Notebook: a minibinder against a MarR-type domain from Paenibacillaceae

The target was an HTH marR-type domain-containing protein from Paenibacillaceae; proteins of the MarR family are typically DNA-binding transcription regulators.
Target sequence: MKLDKREQLSNMVARQMMTLVANYAKILDNDLTGPQYYVLQTLAYEGQQTSSYFANALNVTLSAVTNLSNKLVSKGYIERVASSEDRRQVYLKITEQGREVEARMIAKYRELNEGLWSDFSDQEMDVLIASYEKMIEHLQLKIGRSNEDSQTND

The binder was a minibinder of 86 residues with four helices.
Starting design, the first parent: PSIFREAFSPDNKAATFFLFQGVQFLIALLSYLRSRPRTPAQEELLREFEEIQEEFLEILEDMIEQTDDEDNREFLERMRDDLRRV

Predicted complex (target, then binder):
Amino acid sequence: MKLDKREQLSNMVARQMMTLVANYAKILDNDLTGPQYYVLQTLAYEGQQTSSYFANALNVTLSAVTNLSNKLVSKGYIERVASSEDRRQVYLKITEQGREVEARMIAKYRELNEGLWSDFSDQEMDVLIASYEKMIEHLQLKIGRSNEDSQTND
Amino acid sequence: PSIFREAFSPDNKAATFFLFQGVQFLIALLSYLRSRPRTPAQEELLREFEEIQEEFLEILEDMIEQTDDEDNREFLERMRDDLRRV
């Protein structure tokens, strides 16, 4: 009979996810709402995006995205940039002040994560890194694969 | 008081970012566990996460009631409805 390591690990990952979510929530600055932070972080990492992009990503109405983006603009964290040729496309772009806010958030995450790892040896860390790389690759292949396996079998 | 009640208090409006991720994970996990036969350990996990689901629904209702930010309210209401539906 197996030792149930697969089941044990799966259950531990589920519990870890919920615990991390709670701990990360406790270290956030109370300057922005969650949707506002999501918009800011996405613009910092992915570059400019449309309001429709965020409506789909957040599963809210375009009106809700327009309202929260107005608040970010008024705080000086983002700006609106018109497309050069497609005037139906208004892009949101992060400002330098917005990048400073996002950088402070990243620094807080880094501090929390450092504390998490402080009791691990280098060898334990190497094993964890290799294990997470395998898991992330597997999950990305499952999510990223569509029906492109239409290869003809010889 | 649970760690979730401390983390997701109505006074912490930025917490909704992680609340959303927690709700999405809850929906995925509950959908998976409920859709197939379970081992005894998975039955216990399901019961544990059903208790967390109930707690998240209570947290969401409190935040919906207390927020005066219309964008945040719409976001919270969508999360509650999706989590309730699973």
């Amino acid at each position: 009979m197996k030792l149930d390591k697969r089941e044990q690990l799966s259950n531990m990952v589920a519990r870890q996810m919920m615990t991390l979510v709670a701990n990360y929530a406790k270290i956030l600055d109370n300057d922005l709402t969650g949707p506002q932070y999501y918009v800011l972080q996405t613009l910092a990492y992915e570059g400019q995006q449309t309001s429709s992009y965020f409506a789909n990503a957040l599963n809210v109405t375009l009106s809700a995205v327009t309202n929260l983006s107005n608040k970010l603009v008024s705080k000086g964290y983002i700006e609106r940039v018109a497309s050069s040729e497609d005037r139906r496309q208004v892009y949101l772009k992060i400002t330098e002040q917005g990048r400073e806010v996002e950088a402070r958030m990243i620094a807080k995450y880094r501090e929390l994560n450092e504390g998490l790892w402080s009791d691990f040896s280098d060898q334990e860390m190497d094993v964890l890194i290799a294990s997470y790389e395998k898991m992330i690759e597997h999950l990305q292949l499952k999510i990223g694969r569509s029906n492109e396996d239409s290869q003809t079998n010889d | 008081p649970s760690i979730f009640r401390e983390a997701f208090s109505p006074d912490n409006k930025a917490a909704t970012f992680f609340l959303f991720q927690g709700v999405q994970f809850l929906i995925a996990l509950l959908s998976y566990l409920r859709s197939r036969p379970r081992t005894p350990a998975q039955e216990e996990l399901l019961r544990e996460f059903e208790e967390i689901q109930e707690e998240f629904l209570e947290i969401l209702e409190d935040m919906i009631e207390q927020t005066d930010d219309e964008d945040n309210r719409e976001f919270l209401e969508r999360m509650r409805d999706d989590l309730r539906r699973v």

The site on the target combined two kinds of surface. One was a helical face with many nonpolar side chains, including M18, V21, A22 and A25. The other was a more polar stretch running through the loop from K26 to T33, with G34, Y37 and Y38 on the helix that followed. A second loop, N59 to T61, lay at the edge. The structures were models, and whether a substitution helped, hurt or did nothing was likewise computed, never measured. At each step the parent was the best design so far.

Step 1. The substitution was A7→F, in the binder's helix 1. In the parent, A7 rested its small side chain on target residues A22 and K26. Relative to the parent, A7→F was predicted to make the interaction with the target weaker, so the parent stayed. The variant's interface could not be modelled reliably, which left its new contacts unknown. A likely reason is size: a phenyl ring needs far more room than a methyl group.

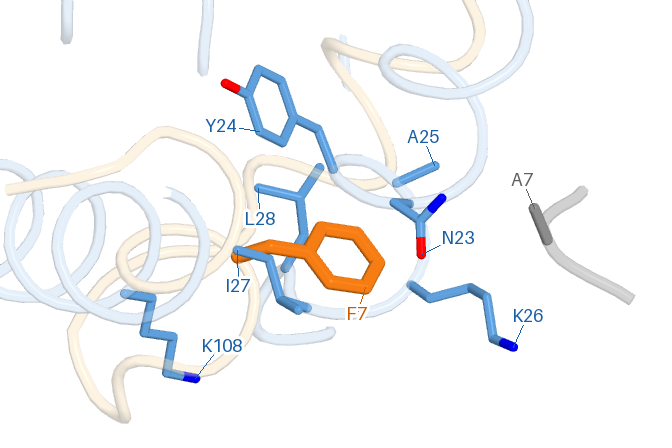
A7→F laid onto the parent's pose, with the old side chain in gray, the new one in orange and target residues including A25, K26 and L28 in blue. The close-ups each come from a single predicted structure, whose polar contacts are dashed; the text goes by what most predictions agree on, which may be fewer bonds.

Step 2. Three substitutions came together: F17→Y in helix 2, R36→S in a loop and N72→H in helix 4. F17 had packed against target G34, Y37 and Y38; R36 had no lasting contact, and N72 only grazed T33 and P35. The triple variant was predicted to bind the target far better, and it became the parent. Y17 kept its neighbors, added L28 and formed a hydrogen bond to Q41, while H72 packed against T33. S36 still touched nothing steadily. The tyrosine's added polar group plausibly helped, but the three changes were not separated.

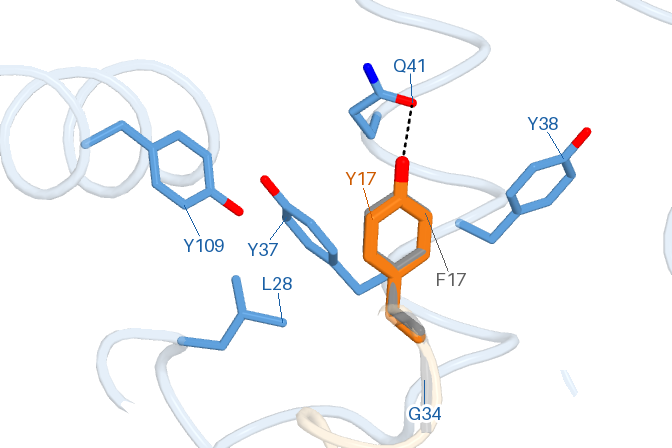
F17→Y beside target residues L28, Y37, Y38 and Q41.

Step 3. F8→M, in the loop after helix 1, was paired with L26→I in helix 2. F8 had packed on target A25, and L26 on M18. As long as both were included, the binder was expected to underperform the parent by a wide margin, so neither was kept. No trustworthy interface was modelled. Losing the aromatic ring at position 8 may have mattered, though the pair leaves the blame undivided.

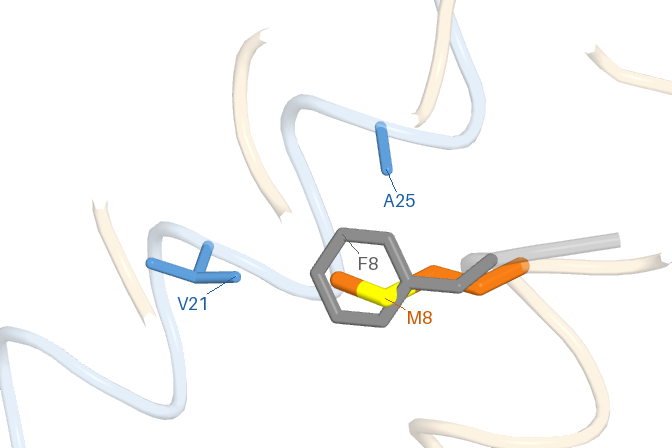
F8→M beside target residues V21 and A25.

Step 4. The substitutions were A14→V in helix 2, A41→L in helix 3 and D71→G in helix 4. A14 had packed on target L28 and shared a backbone hydrogen bond with L32. A41 lightly touched L3, E7 and N11, and D71 packed on N67 and hydrogen-bonded to it. Annotation for the binder: the trio was predicted to make it bind the target about as well as before, and the parent was retained. V14 spread its contacts to N30, L32 and Y37, and L41 packed on E7, but G71 had no steady contact. Gains and losses may have offset each other.

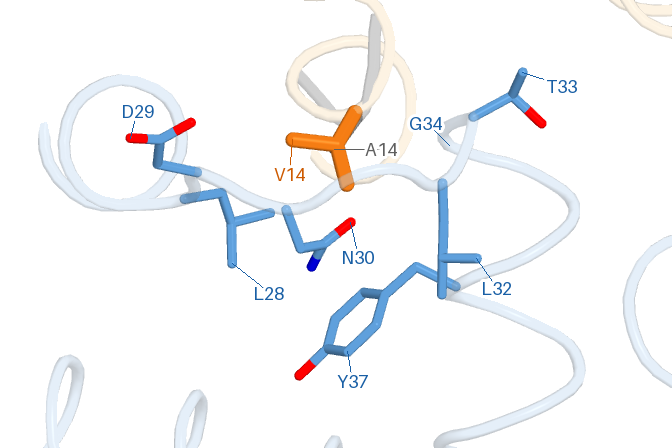
A14→V beside target residues L28, N30, L32 and Y37.

Step 5. F4→Y in helix 1 came with Q24→R in helix 2. F4 had packed on target M18 and A22; Q24 had no steady contact. Relative to the parent, the pair was predicted to make the interaction with the target stronger, and both were carried forward. Y4 packed on the same two residues, and R24 just brushed Y38. Elsewhere, the binder's K13 gained a backbone hydrogen bond to N30 and packing on N30 and L32, while N12 lost its bond to the backbone of A25. These contacts do not show which substitution brought the improvement.

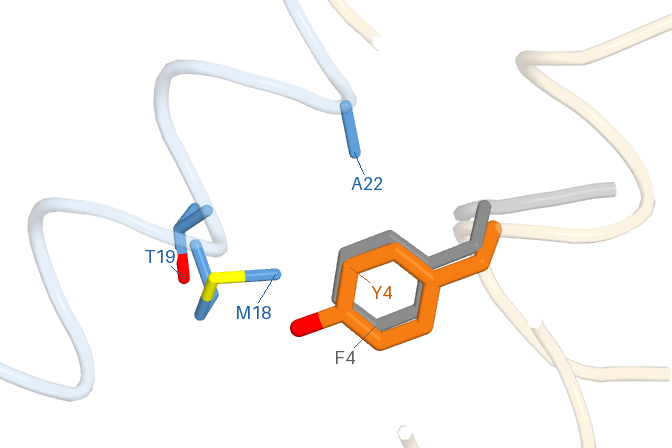
F4→Y beside target residues M18, T19 and A22.

Step 6. E6→D in helix 1 was combined with D82→N in helix 4. E6 lay only lightly against target K26, and D82 hydrogen-bonded to N59. The double variant was predicted to bind the target far worse, and it was dropped. D6 did form a salt bridge with K26, but N82 merely grazed N59, and K13 lost its packing on N30 and L32. Losing the D82 hydrogen bond fits the direction of the result, though hardly its size.

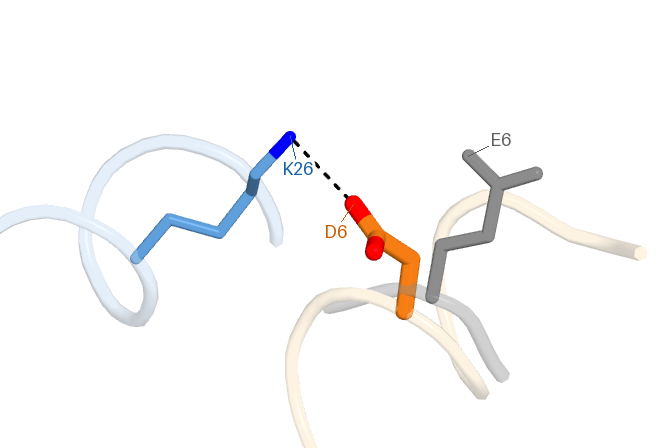
E6→D beside target residue K26.

Step 7. The substitution was F18→H, in helix 2. F18 had packed among target V21, Y24, A25, L28 and Y109. With F18→H included, the binder was expected to outbind the parent, and the histidine was carried forward. H18 stayed packed on Y24, A25, L28 and Y109, lost V21, and gained hydrogen bonds to the backbone of Y24 and to Y109. The binder's E6 also gained a backbone hydrogen bond to K26, and E74 packed on V60. Histidine is both aromatic and polar, which probably suited a pocket offering both kinds of partner.

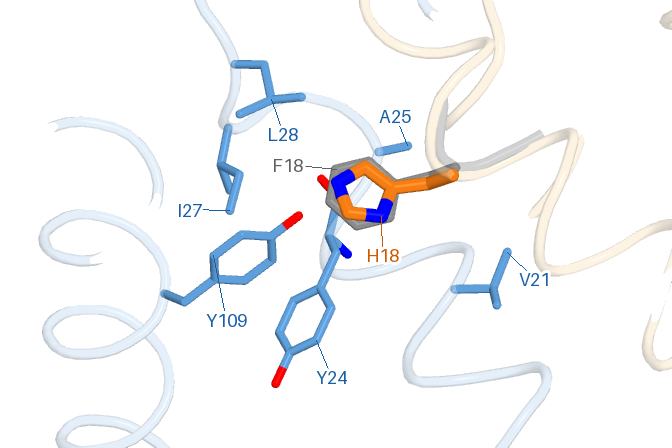
F18→H beside target residues Y24, A25, L28 and Y109.

Step 8. A7→S returned to helix 1, where A7 packed on target A22. Annotation for the binder: A7→S was predicted to make it bind the target no differently, so alanine was kept. S7 still packed on A22 and added a hydrogen bond to that residue's backbone. Serine is nearly as small as alanine, which probably explains why it was tolerated; the extra bond brought no predicted gain.

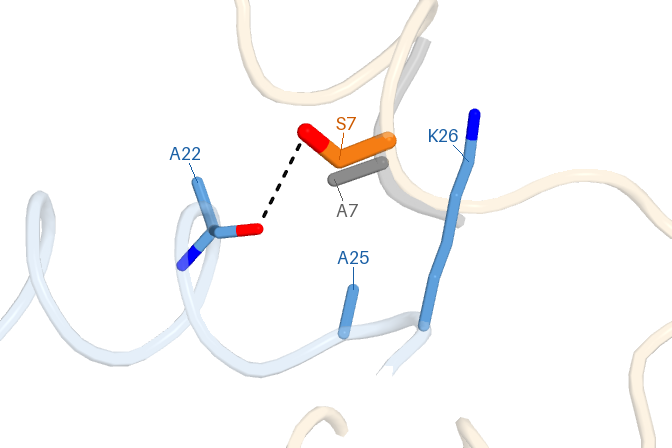
A7→S beside target residues A22, A25 and K26.

Step 9. A14→Y was made alone in helix 2. A14 had packed on target L28 and Y37, with its backbone hydrogen-bonded to N30. Relative to the parent, A14→Y was predicted to make the interaction weaker, and it was not adopted. Y14 packed on I27, D29, Y37, M105 and Y109, and hydrogen-bonded to Q41 and Y109. Yet E6 lost its backbone bond to K26, and K13 lost both its backbone bond with G34 and its packing on D31. The bulky ring probably cost more in neighboring contacts than it earned.

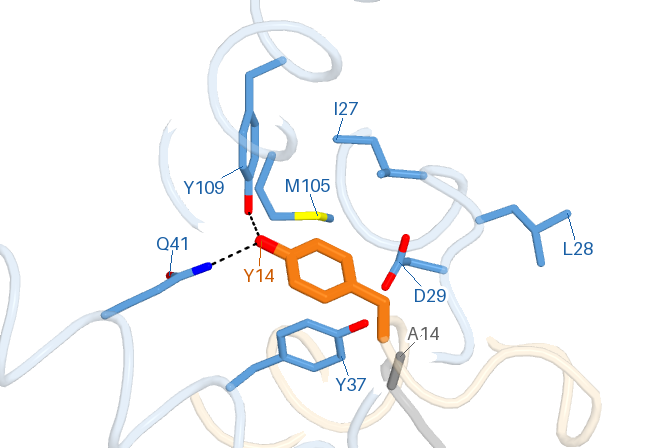
A14→Y beside target residues D29, Y37, Q41 and Y109.

Step 10. The substitution was R78→T, in helix 4. R78 had hydrogen-bonded to the backbone of target N59 and packed on N59 and V60. The R78→T variant was predicted to bind the target about as well, and the parent was unchanged. T78 kept the hydrogen bond and the packing on N59 but not the contact with V60. A shorter polar side chain evidently sufficed in the model, so the positive charge was probably not essential.

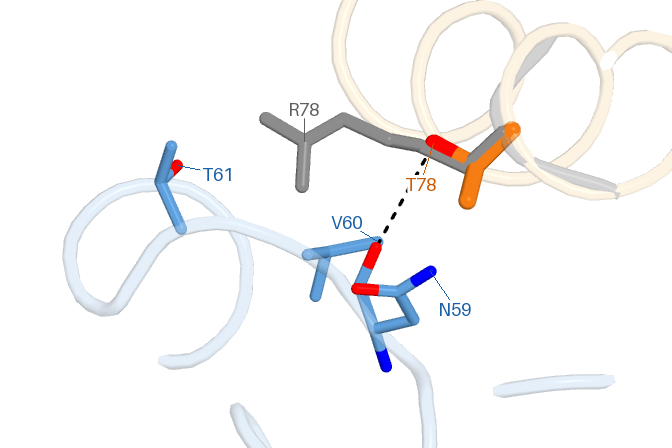
R78→T beside target residues N59, V60 and T61.

Step 11. G22→V was made in helix 2, where G22 lightly touched target M18 and V21. As long as G22→V was included, the binder was expected to fall far behind the parent, and glycine stayed. V22 packed more fully on M18 and V21, but other binder residues lost ground: I3 left A22, F8 left V21, and E6 lost its backbone bond to K26. The added bulk probably disturbed a close approach that glycine allowed.

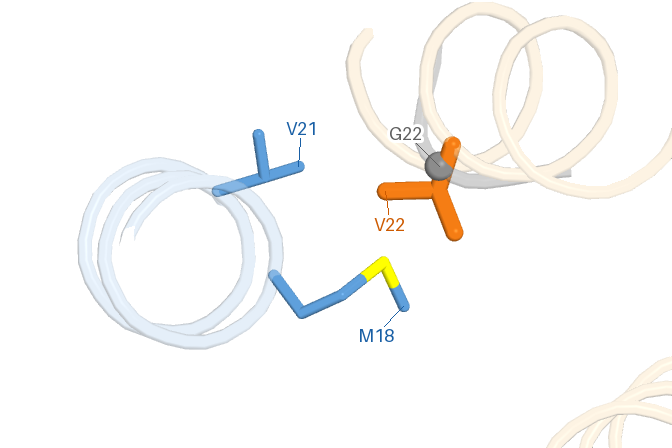
G22→V beside target residues M18 and V21.

Step 12. Three substitutions were combined: A15→W in helix 2, E48→A in helix 3 and R78→S in helix 4. A15 had packed on target A25, E48 had packed on R15 and formed a salt bridge with it, and R78 had held N59 and V60. Annotation for the binder: the trio was predicted to make it bind the target far worse, and none was kept. The modelled interface was too uncertain to read. Tryptophan's bulk and the lost negative charge opposite R15 are both plausible causes, not separated here.

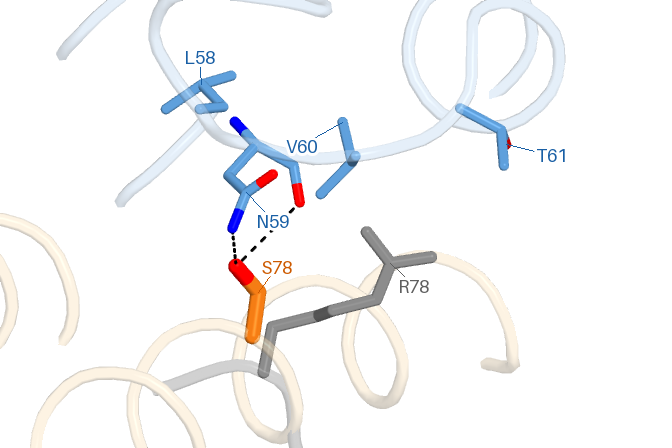
R78→S beside target residues L58, N59, V60 and T61.

Step 13. The substitution was K13→R, at the start of helix 2. K13 had packed along target N30, D31, L32 and T33, made backbone hydrogen bonds with N30 and G34, and sat near the like-charged K71. Relative to the parent, K13→R was predicted to make the interaction neither stronger nor weaker, so lysine remained. R13 kept both backbone bonds and added side-chain hydrogen bonds to the backbone of N30 and D31, but packed only on T33. The positive charge, and its closeness to K71, persisted, which may be why little changed.

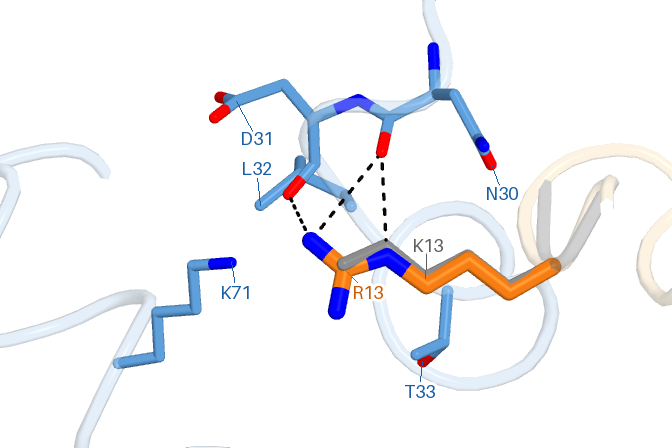
K13→R beside target residues N30, D31, T33 and K71.

Step 14. H18→L and G22→I were made together in helix 2. H18 had packed on target Y24, A25, L28 and Y109, with hydrogen bonds to Y109 and the backbone of Y24; G22 only skimmed M18 and V21. The double variant was predicted to bind the target far worse, and the parent stood. Its contacts could not be modelled dependably. Leucine cannot form histidine's side-chain hydrogen bonds, and isoleucine adds bulk where valine alone had already fared badly.

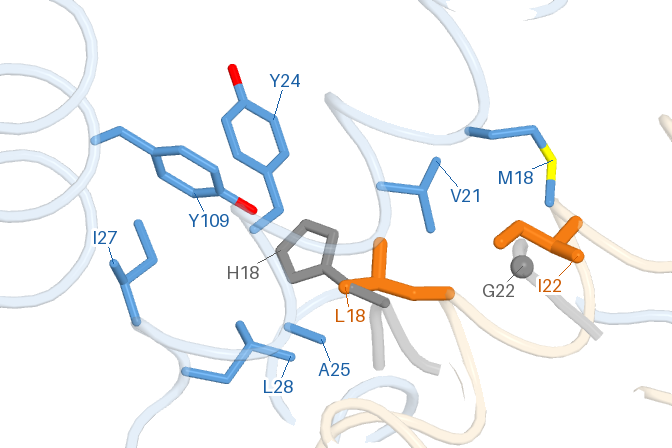
H18→L and G22→I beside target residues M18, V21, Y24 and Y109.

Step 15. A14→R in helix 2 joined F49→M and F56→I in helix 3. A14 had packed on target L28 and Y37, with a backbone bond to N30; F49 had packed on A14, R15 and M18 of the target, and F56 on M18. With all three included, the binder was expected to underperform the parent badly, and they were rejected. R14 packed on L28 and hydrogen-bonded to its backbone, but M49 and I56 only skimmed M18. E6 lost its backbone bond to K26, and D11 and K13 lost theirs to N30, while D69 gained a salt bridge with K71. Replacing two aromatic rings probably thinned the packing around M18.

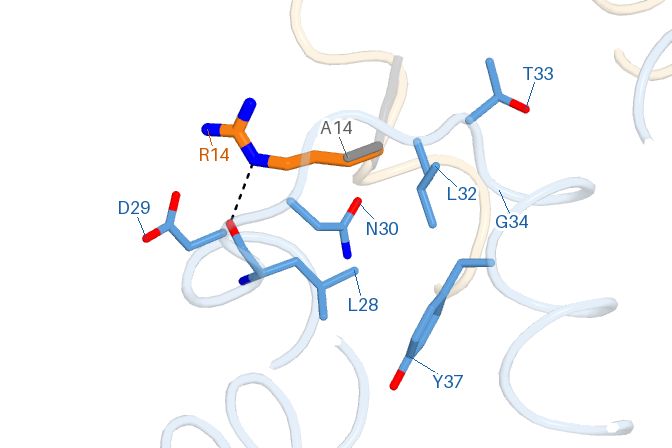
A14→R beside target residues L28, N30, L32 and Y37.

Step 16. The substitutions were A14→S and H18→V in helix 2, with F49→M in helix 3. In the parent, A14 touched target L28 and Y37, H18 combined packing with its hydrogen bonds to Y24 and Y109, and F49 covered A14, R15 and M18. Relative to the parent, the trio was predicted to make the interaction far weaker, and the parent was kept. S14 hydrogen-bonded to the backbone of D29 and packed on Y37. V18 packed on V21, Y24 and A25 without hydrogen bonds, and M49 reached only M18. Valine's lack of a polar group is one likely cause, but the trio hides each share.

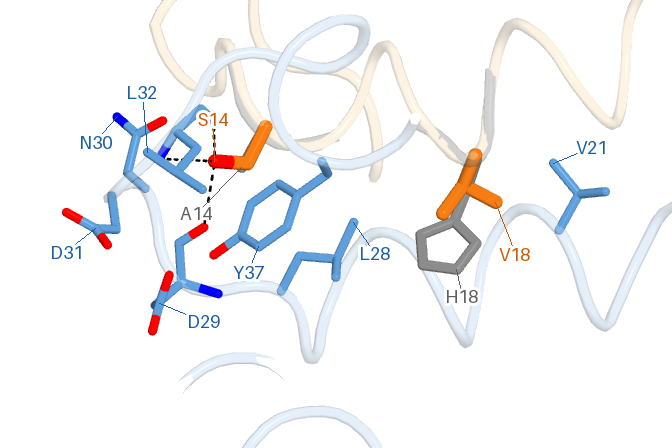
A14→S and H18→V beside target residues V21, L28, D29 and Y37.

Step 17. A7→N in helix 1, T16→F in helix 2 and D71→W in helix 4 were combined. A7 had packed on target A22, T16 had hydrogen-bonded to the backbone of G34, and D71 had packed on A64 and N67 and hydrogen-bonded to N67. Annotation for the binder: the three were predicted to make it bind the target far worse, and none was carried forward. No reliable interface was available. Phenylalanine cannot replace threonine's side-chain hydrogen bond, but the loss cannot be assigned to one position.

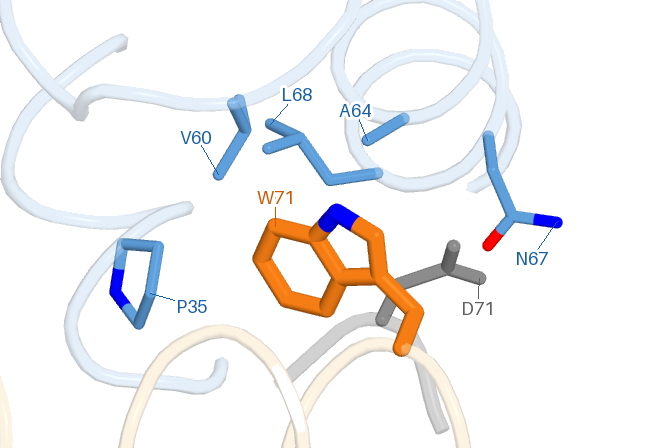
D71→W beside target residues P35, V60, A64 and N67.

Step 18. The substitution was E74→Q, in helix 4. E74 had packed on target V60 and hydrogen-bonded to T61, through both its side chain and its backbone. The E74→Q variant was predicted to bind the target about as well, and the parent was retained. Q74 kept all of these contacts and also packed on T61. Glutamine is close to glutamate in size and still polar, so the negative charge was probably not needed.

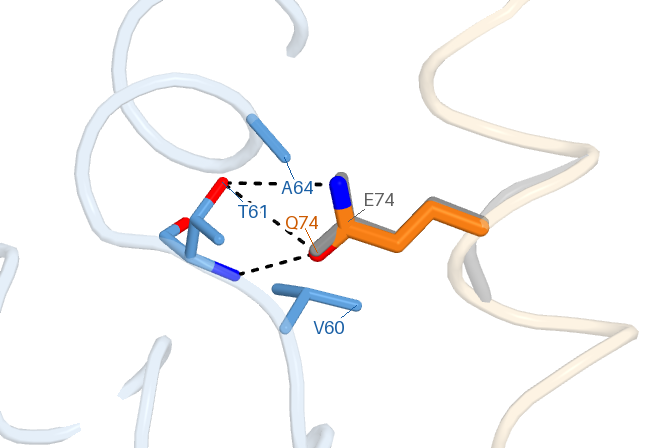
E74→Q beside target residues V60, T61 and A64.

The overall best was therefore the design from step 7, carrying F4→Y, F17→Y, F18→H, Q24→R, R36→S and N72→H. It was predicted to bind far better than the starting design.
Best design: PSIYREAFSPDNKAATYHLFQGVRFLIALLSYLRSSPRTPAQEELLREFEEIQEEFLEILEDMIEQTDDEDHREFLERMRDDLRRV

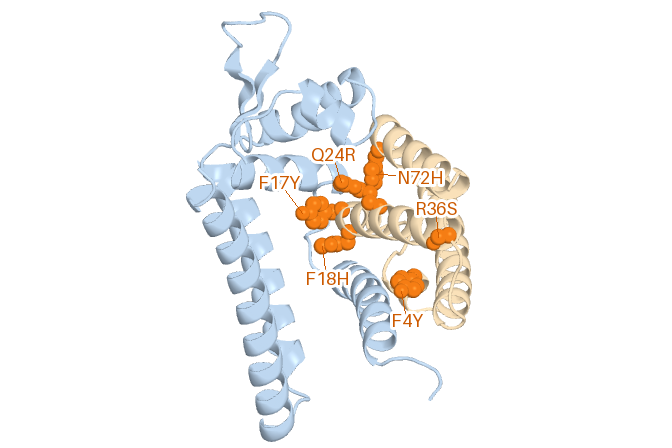
The whole complex, with the target in pale blue, the binder in pale orange and the side chains that differ from the start as orange spheres.

What this target wants from a binder, as far as the predictions show, is a mostly nonpolar, closely fitted face with polar groups at chosen points. Position 18 carried the clearest lesson: histidine, packing and hydrogen-bonding near Y24 and Y109, was favored over phenylalanine, while leucine and valine appeared only in combinations that fared badly. Tyrosine was favored at 4 and 17, though always alongside other changes. Position 22 called for glycine, since valine alone was strongly disfavored. Position 7 favored a small side chain, alanine or serine, over phenylalanine. At 14, alanine was preferred to tyrosine; valine was tolerated within a trio, and serine and arginine remain unresolved. The predictions support keeping phenylalanine at 8, 49 and 56 to cover the helical face, and an acid at 48 opposite R15, although none of these was tested alone. Near the loops, 13 accepted lysine or arginine, 74 glutamate or glutamine, and 78 arginine or threonine, so polar reach seemed to matter more there than one exact side chain. What to avoid is bulk where the helices sit close, and the exchange of a hydrogen-bonding side chain for a purely greasy one. New contacts alone were a poor guide: Y14 and V22 both gained them and were still predicted to bind worse.